Minibinder design against a Burkholderiaceae type VI secretion system-associated lipoprotein

Target lipoprotein sequence: MYKAQIKRVLQPRAGIYFAFLLLWGCASTEKDLPVPYSVTFQVAADVNRDSQNRPAPIALQTFQLKSGNNFSHADYFSLQSKPEDALGAELAGTDRIVLRPGESRTIHYPGGDAVRALGVVAGYRKLEKRRWKVVVALPPPANTNLFKFWQGKPSEMRYVIAVQGDGLVATPNAGDAP

Starting binder sequence: SVAEEIRKKLEEAIEKNGKLSDEEALEGAYEIHKAVQDGKMSKKEARELQEIIFENAEVDYDFVNFDQ

Folding the sequences together gives this model.
């Protein structure tokens, strides 16, 4: 009766081949995920006074940057008129918001593989003597991070940017704004 | 400590090339900020490490301010 030979063929040899295939299939590598981040803009009540000495709304532009070199050297007007030309390949994305005096707003970003910095530009009515440009360093991909050996699992990185009458200040935490 | 490990890595990068690249400066700035945010580094240590970055990198923009 051929059933005894079928049992022999199906059970022990199939298990051995399946185990060897599983061993050869275990070569996958885990990739690090982009680290999400949030930016809280805290606008001072006395921001951006107009010609009647009244606080006024202020435009904020964000620039998602693959590196900061071109942004470091860009002037205000080039970033306003043609940011793609000023920043070239460094520019991964840009956004623009308008905030009122005393307003606080948090924006959440999923992160990105190539984005290394967030540049922030404030549209002060009078730019002289004001810090209108700031950069915060974003979580890098783990495979390019020279510090990766002590990094834990990523948590949401939080950024606070105070939009003050006399300029932008990036602070470590929301409670530490000047 | 986390501060000593970051200092060592910054110093190793500077030794190799005489300066920090823009990428190395950004990675250092991120790690400093994250360590402060996670409670693993004091603001005083963070200011000291950022000074190393500014002294050894060709960057013309402000990072996070740890003076507060």
């Amino acid at each position: 009766m051929y059933k005894a030979q079928i049992k022999r063929v199906l059970q022990p040899r199939a298990g051995i081949y399946f185990a060897f295939l599983l061993l050869w299939g275990c070569a996958s590598t885990e990739k690090d995920l982009p680290v999400p981040y949030s930016v809280t803009f805290q606008v001072a009540a006395d921001v951006n006074r107009d010609s009647q000495n009244r606080p006024a709304p202020i435009a904020l532009q964000t620039f998602q940057l693959k590196s900061g070199n071109n942004f470091s050297h860009a002037d205000y007007f080039s970033l306003q008129s043609k940011p793609e030309d000023a920043l070239g390949a460094e520019l991964a994305g840009t956004d623009r918001i308008v905030l009122r005096p005393g307003e606080s707003r948090t924006i959440h970003y999923p992160g990105g593989d190539a984005v290394r910095a967030l540049g922030v530009v404030a549209g002060y009515r009078k730019l002289e003597k004001r810090r209108w440009k700031v950069v915060v360093a974003l979580p890098p991909p783990a495979n390019t991070n020279l510090f990766k050996f002590w990094q834990g699992k990523p948590s949401e990185m939080r950024y606070v940017i105070a939009v003050q009458g006399d300029g932008l200040v990036a602070t470590p935490n929301a409670g530490d704004a000047p | 400590s986390v501060a000593e490990e970051i200092r060592k890595k910054l110093e190793e990068a500077i030794e190799k090339n005489g300066k920090l690249s823009d990428e190395e400066a950004l990675e250092g700035a991120y790690e400093i900020h994250k360590a402060v945010q996670d409670g693993k580094m004091s603001k005083k240590e963070a200011r000291e490490l950022q000074e190393i970055i500014f002294e050894n990198a060709e960057v013309d923009y402000d990072f996070v301010n740890f003076d507060q």

All structures and effects described here were predicted by a model and may not reflect real binding.

1. A29L+Y30W changed helix 2 of the starting binder, the initial template (the best design so far). Binder A29 had only grazed target A137, whereas Y30 lay against target A137, L138, P139, P140 and M157. With both substitutions in place, predicted binding fell sharply. The variant could not be placed reliably on the target. Two larger neighbouring side chains may have crowded the interface, though their effects were not separated.

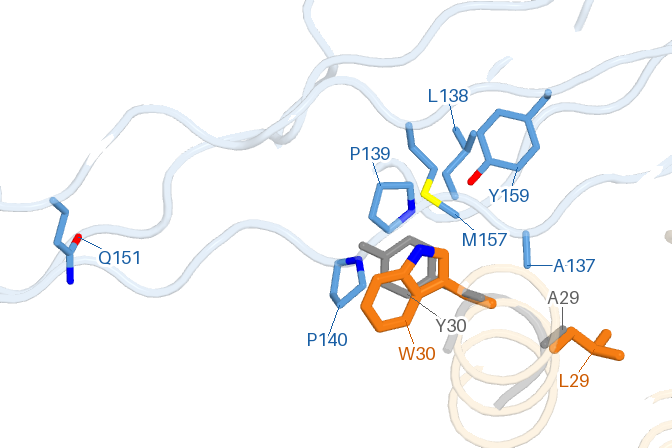
A29L+Y30W near target A137, P139, P140 and M157, with old side chains in gray, new ones in orange and target residues in blue. Dashes in these pictures mark polar contacts in a single prediction; a bond that most other predictions lack is treated as absent in the text.

2. D62V replaced a binder loop aspartate that formed a salt bridge with target R131 and paired backbones with target V135. Modelled binding got worse. In a shifted pose, the valine packed against target V134, V135, V136, Y159, I161 and A170, and the backbone pairing extended to target A137. The added hydrophobic contact apparently did not make up for the lost charge pair and the rearrangement.

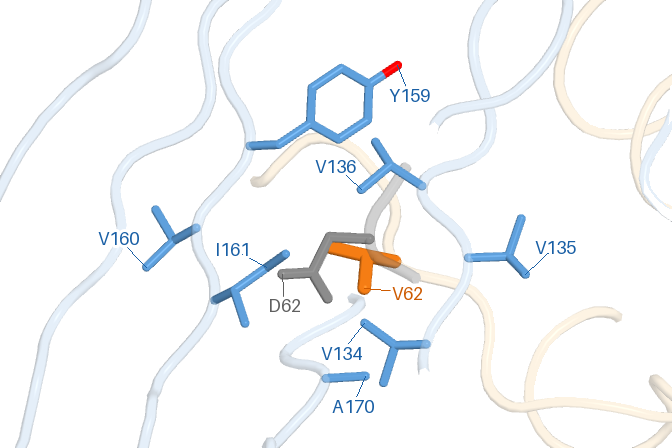
D62V among target V134, V135, V136 and Y159, with the old binder laid onto the new pose.

3. Y30N+Y61T removed two binder aromatics: Y30, lying on target A137 to P140 and M157, and loop residue Y61, lying on target G68, S72 and V135. The pair left a much weaker predicted binder, and no dependable pose emerged. Small polar side chains probably could not cover the surfaces that the rings had occupied.

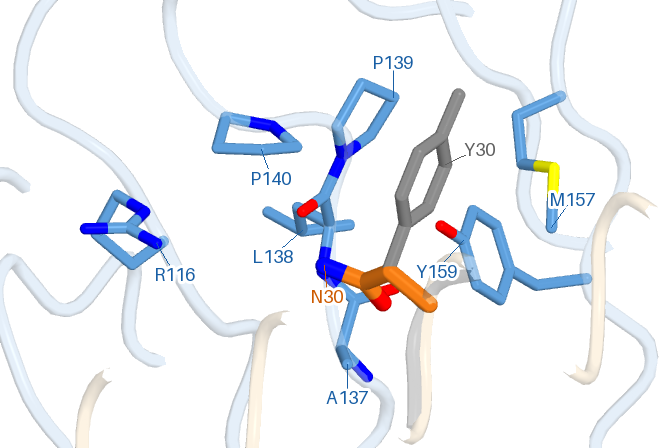
Y30N near target P139, P140 and M157, with the variant laid onto the earlier design's pose.

4. H33Q altered a helix 2 histidine that rested against target M157, Y159 and P172. Next to the template, the variant was predicted to bind worse. The glutamine only brushed target V136, A137, M157 and Y159, and binder D60 and Y61 lost contact with target S72. A flat ring likely filled this site better than a flexible amide.

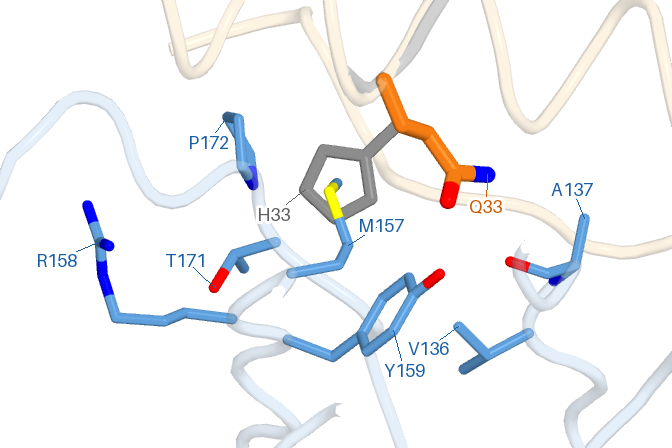
H33Q beside target M157, R158, Y159 and P172.

5. K9I+L26E replaced a helix 1 lysine touching target F149 and a helix 2 leucine touching target A117 and A137. This sequence was computed to bind far more loosely. The binder moved, with I9 meeting target L146, F147 and W150 and E26 forming a salt bridge with target R116. Placing a charge on a small nonpolar patch may have been costly, but K9I could also have contributed.

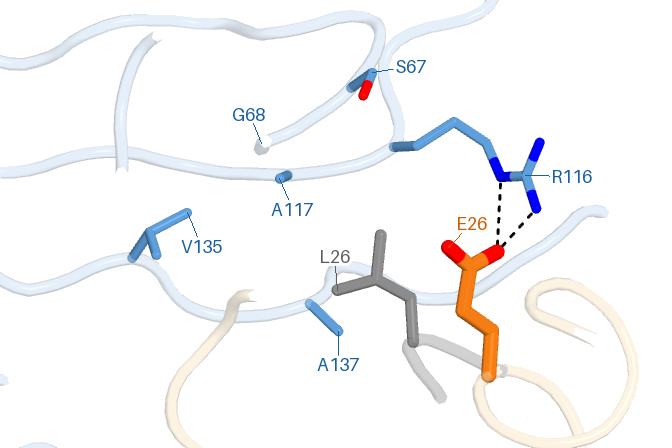
L26E beside target R116, A117 and A137.

6. E27Q+I32V changed two helix 2 residues: E27 had a salt bridge with target R116, and I32 had no persistent target contact. Predicted affinity went up, and the variant became the template. Binder Q27 packed against target F147, while V32 stayed out of the interface. Binder L26 now lay against target R116, D22 hydrogen-bonded to target S67, and V59 reached target G68. Removing the charge may have let the helix settle more favorably, although neither substitution was tested alone.

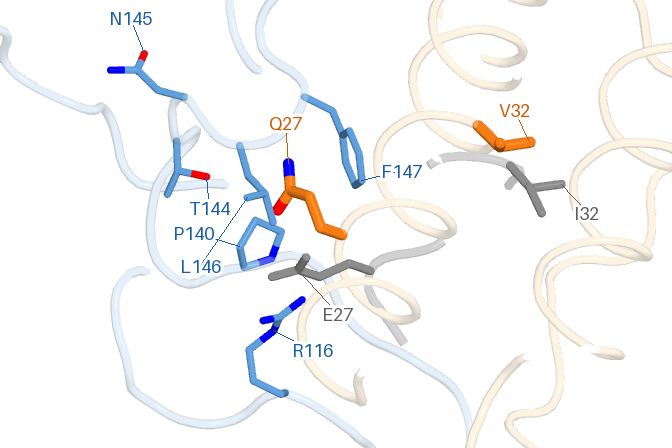
E27Q+I32V with target R116, P140 and F147.

7. A13F+H33Q combined a change at helix 1 residue A13, which had no steady target partner, with one at H33, which touched target M157 and Y159 and hydrogen-bonded to the target R158 backbone. With these in place, expected binding fell. The pose shifted, binder F13 met target F147, and Q33 hydrogen-bonded to target Y159 and the A137 backbone. The outcome was consistent with the earlier preference for histidine, despite these new bonds.

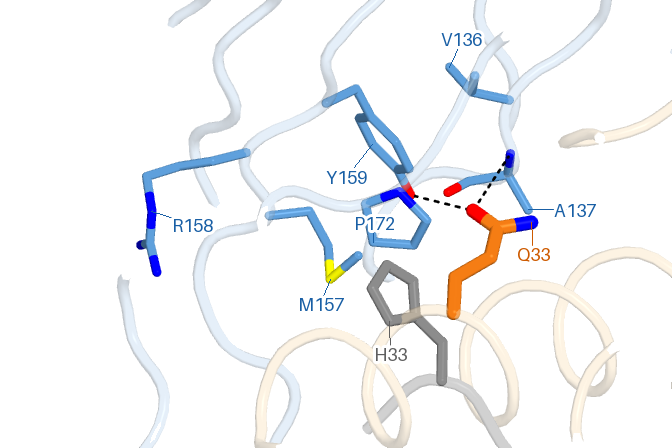
H33Q with target A137, R158, Y159 and P172.

8. Y61N shortened the loop tyrosine that covered target G68, V135 and A137 and hydrogen-bonded to the G68 backbone. Predicted binding got much worse. The asparagine made only glancing contact with target G68, S72 and V135, the binder shifted, and its contacts through D22 and V59 were lost. This single substitution suggested that the large ring anchored the loop.

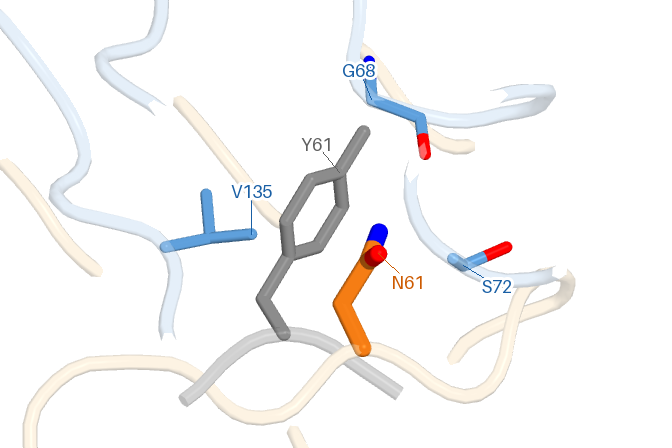
Y61N near target G68, S72 and V135, with the old binder laid onto the new pose.

9. D62K reversed the charge of the aspartate that paired with target R131, touched target V134 and hydrogen-bonded to the target V135 backbone. It left a weaker binder in the prediction. The pose moved, and the lysine scarcely reached target V134 and V135, keeping neither the salt bridge nor the hydrogen bonds. Repulsion from target R131 was a plausible cause.

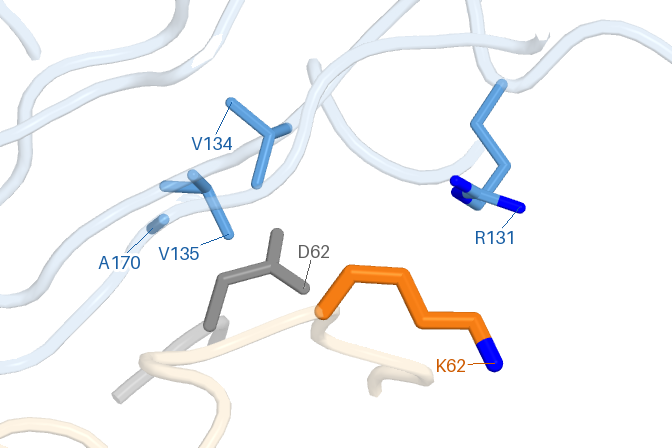
D62K beside target R131, V134 and V135.

10. K34L+D62E replaced a helix 2 lysine lying on target W150 and M157 and lengthened the acid that engaged target R131, V134 and V135. Compared with the template, modelled binding was far worse. Binder L34 retained only target M157. E62 kept the salt bridge, packing and backbone pairing but lost the side-chain hydrogen bond to the target V135 backbone. Aspartate's shorter reach may have mattered, but these modest contact changes did not explain so large a drop.

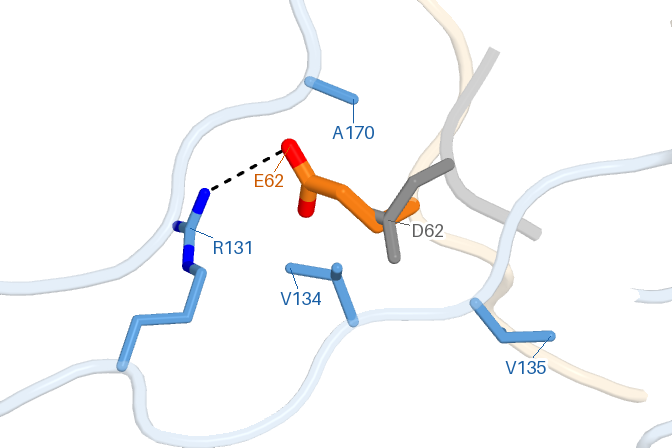
D62E beside target R131, V134 and V135.

11. E23P+Y30R altered helix 2 at E23, which then had no stable target contact, and Y30, which sat on target V35, P139, P140 and M157. The sequence was predicted to bind much more loosely, and its placement was uncertain. Proline could have disturbed the helix, and a charged arginine probably suited the nonpolar patch poorly.

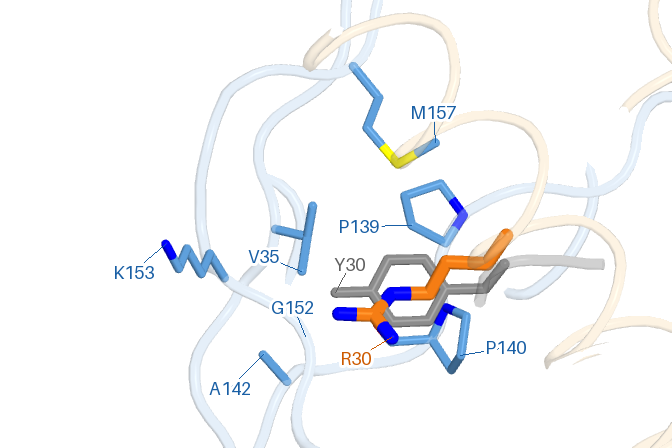
Y30R near target V35, P139, P140 and M157.

12. Q50N shortened a helix 3 side chain that made no lasting contact with the target. Predicted affinity went up, and the substitution joined the template. The asparagine likewise had no steady target partner, so the contacts did not explain the gain.

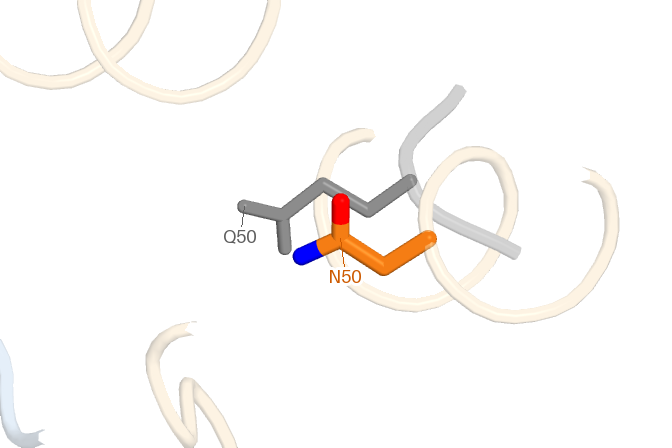
Q50N, with no target residue close enough to be drawn.

13. H33Q+N65S changed the histidine that engaged target M157, R158 and Y159, along with a loop asparagine that touched target V169 and paired backbones with target A170. With both in place, computed binding fell steeply. In a shifted pose, binder Q33 packed only against target P172, and S65 kept the backbone bond but lost target V169. Losing the histidine probably hurt again, while the serine's share remained unknown.

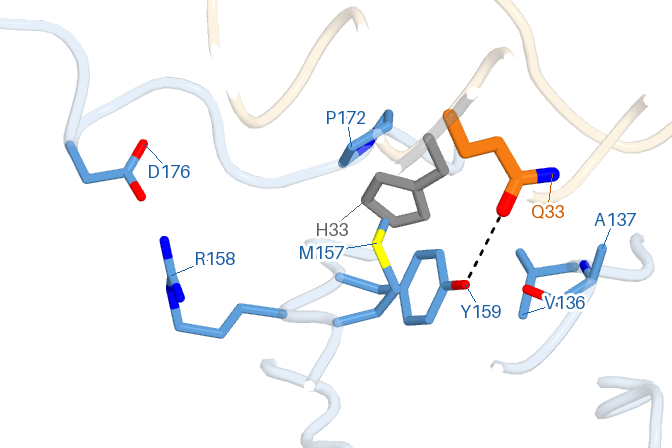
H33Q near target M157, Y159 and P172.

14. L26I+F66Y exchanged the helix 2 leucine on target R116 and A137 and a loop phenylalanine on target P172. Predicted binding got better, and both substitutions entered the template. Binder I26 kept its partners and added target P140, while Y66 stayed on target P172. Binder V36 and K43 gained contact with target D176, and a salt bridge from binder E23 to target R116 was lost. Isoleucine's branching may have fitted the patch more fully, but the gain could only be assigned to the pair.

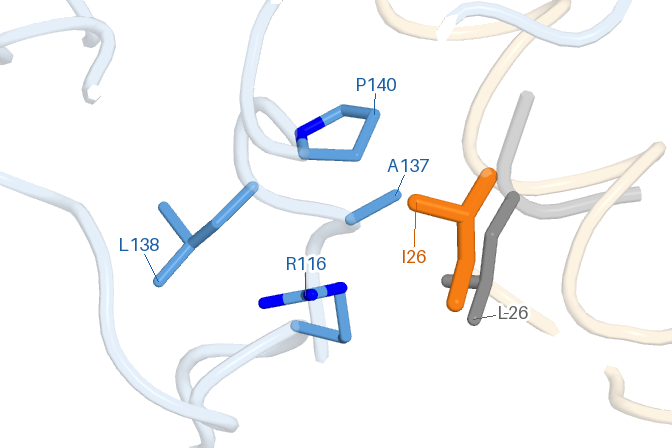
L26I beside target R116, A137 and P140.

15. K43Y replaced a helix 3 lysine that lay against target D176 and P178 and shared a backbone hydrogen bond with P178. It left an about equally good predicted binder, and the template was kept. The tyrosine packed on target P172 instead, while binder Q37 took over from V36 in touching target D176. The gains and losses seemed to cancel.

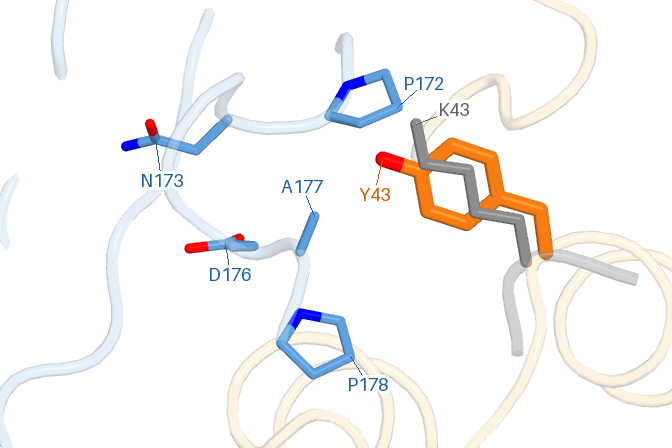
K43Y near target P172, D176 and P178.

16. D22E+Y30D changed helix 2 at D22, which hydrogen-bonded to target S67, and Y30, which covered target V35, P139, P140 and M157. Next to the template, the variant was expected to bind far worse. No trustworthy pose was found. A short acid on that nonpolar surface was the likelier problem, although D22E was not tested separately.

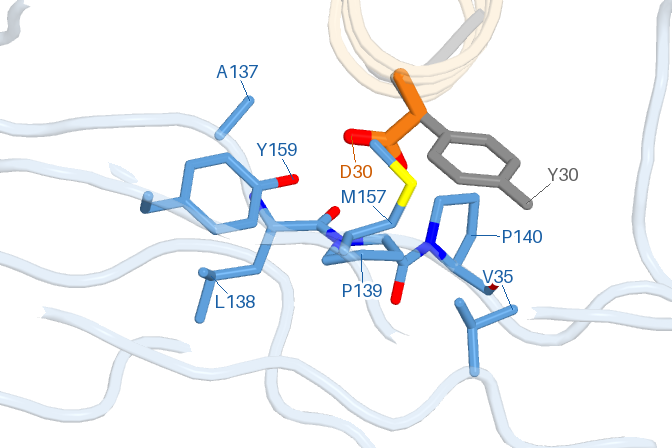
Y30D near target V35, P139, P140 and M157, with the variant laid onto the earlier design's pose.

The best design came from trial 14 and carried L26I+E27Q+I32V+Q50N+F66Y. It was predicted to bind far better than the starting binder, with a confidently modelled interface.

Final binder sequence: SVAEEIRKKLEEAIEKNGKLSDEEAIQGAYEVHKAVQDGKMSKKEARELNEIIFENAEVDYDFVNYDQ

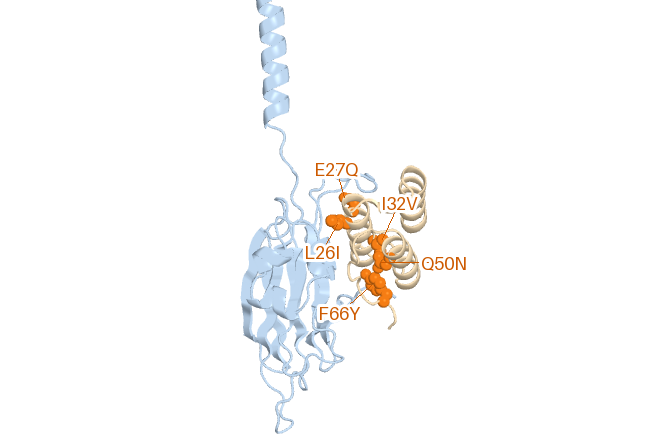
The whole final complex, with the target in pale blue, the binder in pale orange and side chains that differ from the start as orange spheres.

The predictions favored an interface carried by the binder's helix 2 and C-terminal loop. On the helix, they favored a branched hydrophobic residue at position 26 against target R116, A137 and P140, tyrosine at 30 on target V35, P139, P140 and M157, and histidine at 33 against target M157 to Y159. Every variant lacking Y30 lost a reliable pose, though each also carried a second substitution. Neutral glutamine at 27 was favored together with valine at 32, so a salt bridge to target R116 appeared dispensable.

In the loop, the predictions favored tyrosine at 61 across target G68, V135 and A137, and aspartate at 62 for target R131 and the V135 backbone. The best design also kept backbone pairing from binder N65 to target A170 and an aromatic ring at 66 on target P172. Binder position 43 tolerated either lysine or tyrosine. The predictions argued against trading the rings at 30, 33 and 61 for smaller or more flexible polar groups, against replacing D62, and, less directly, against charges at 26 or 30. New contacts that came with a shifted pose never improved predicted binding.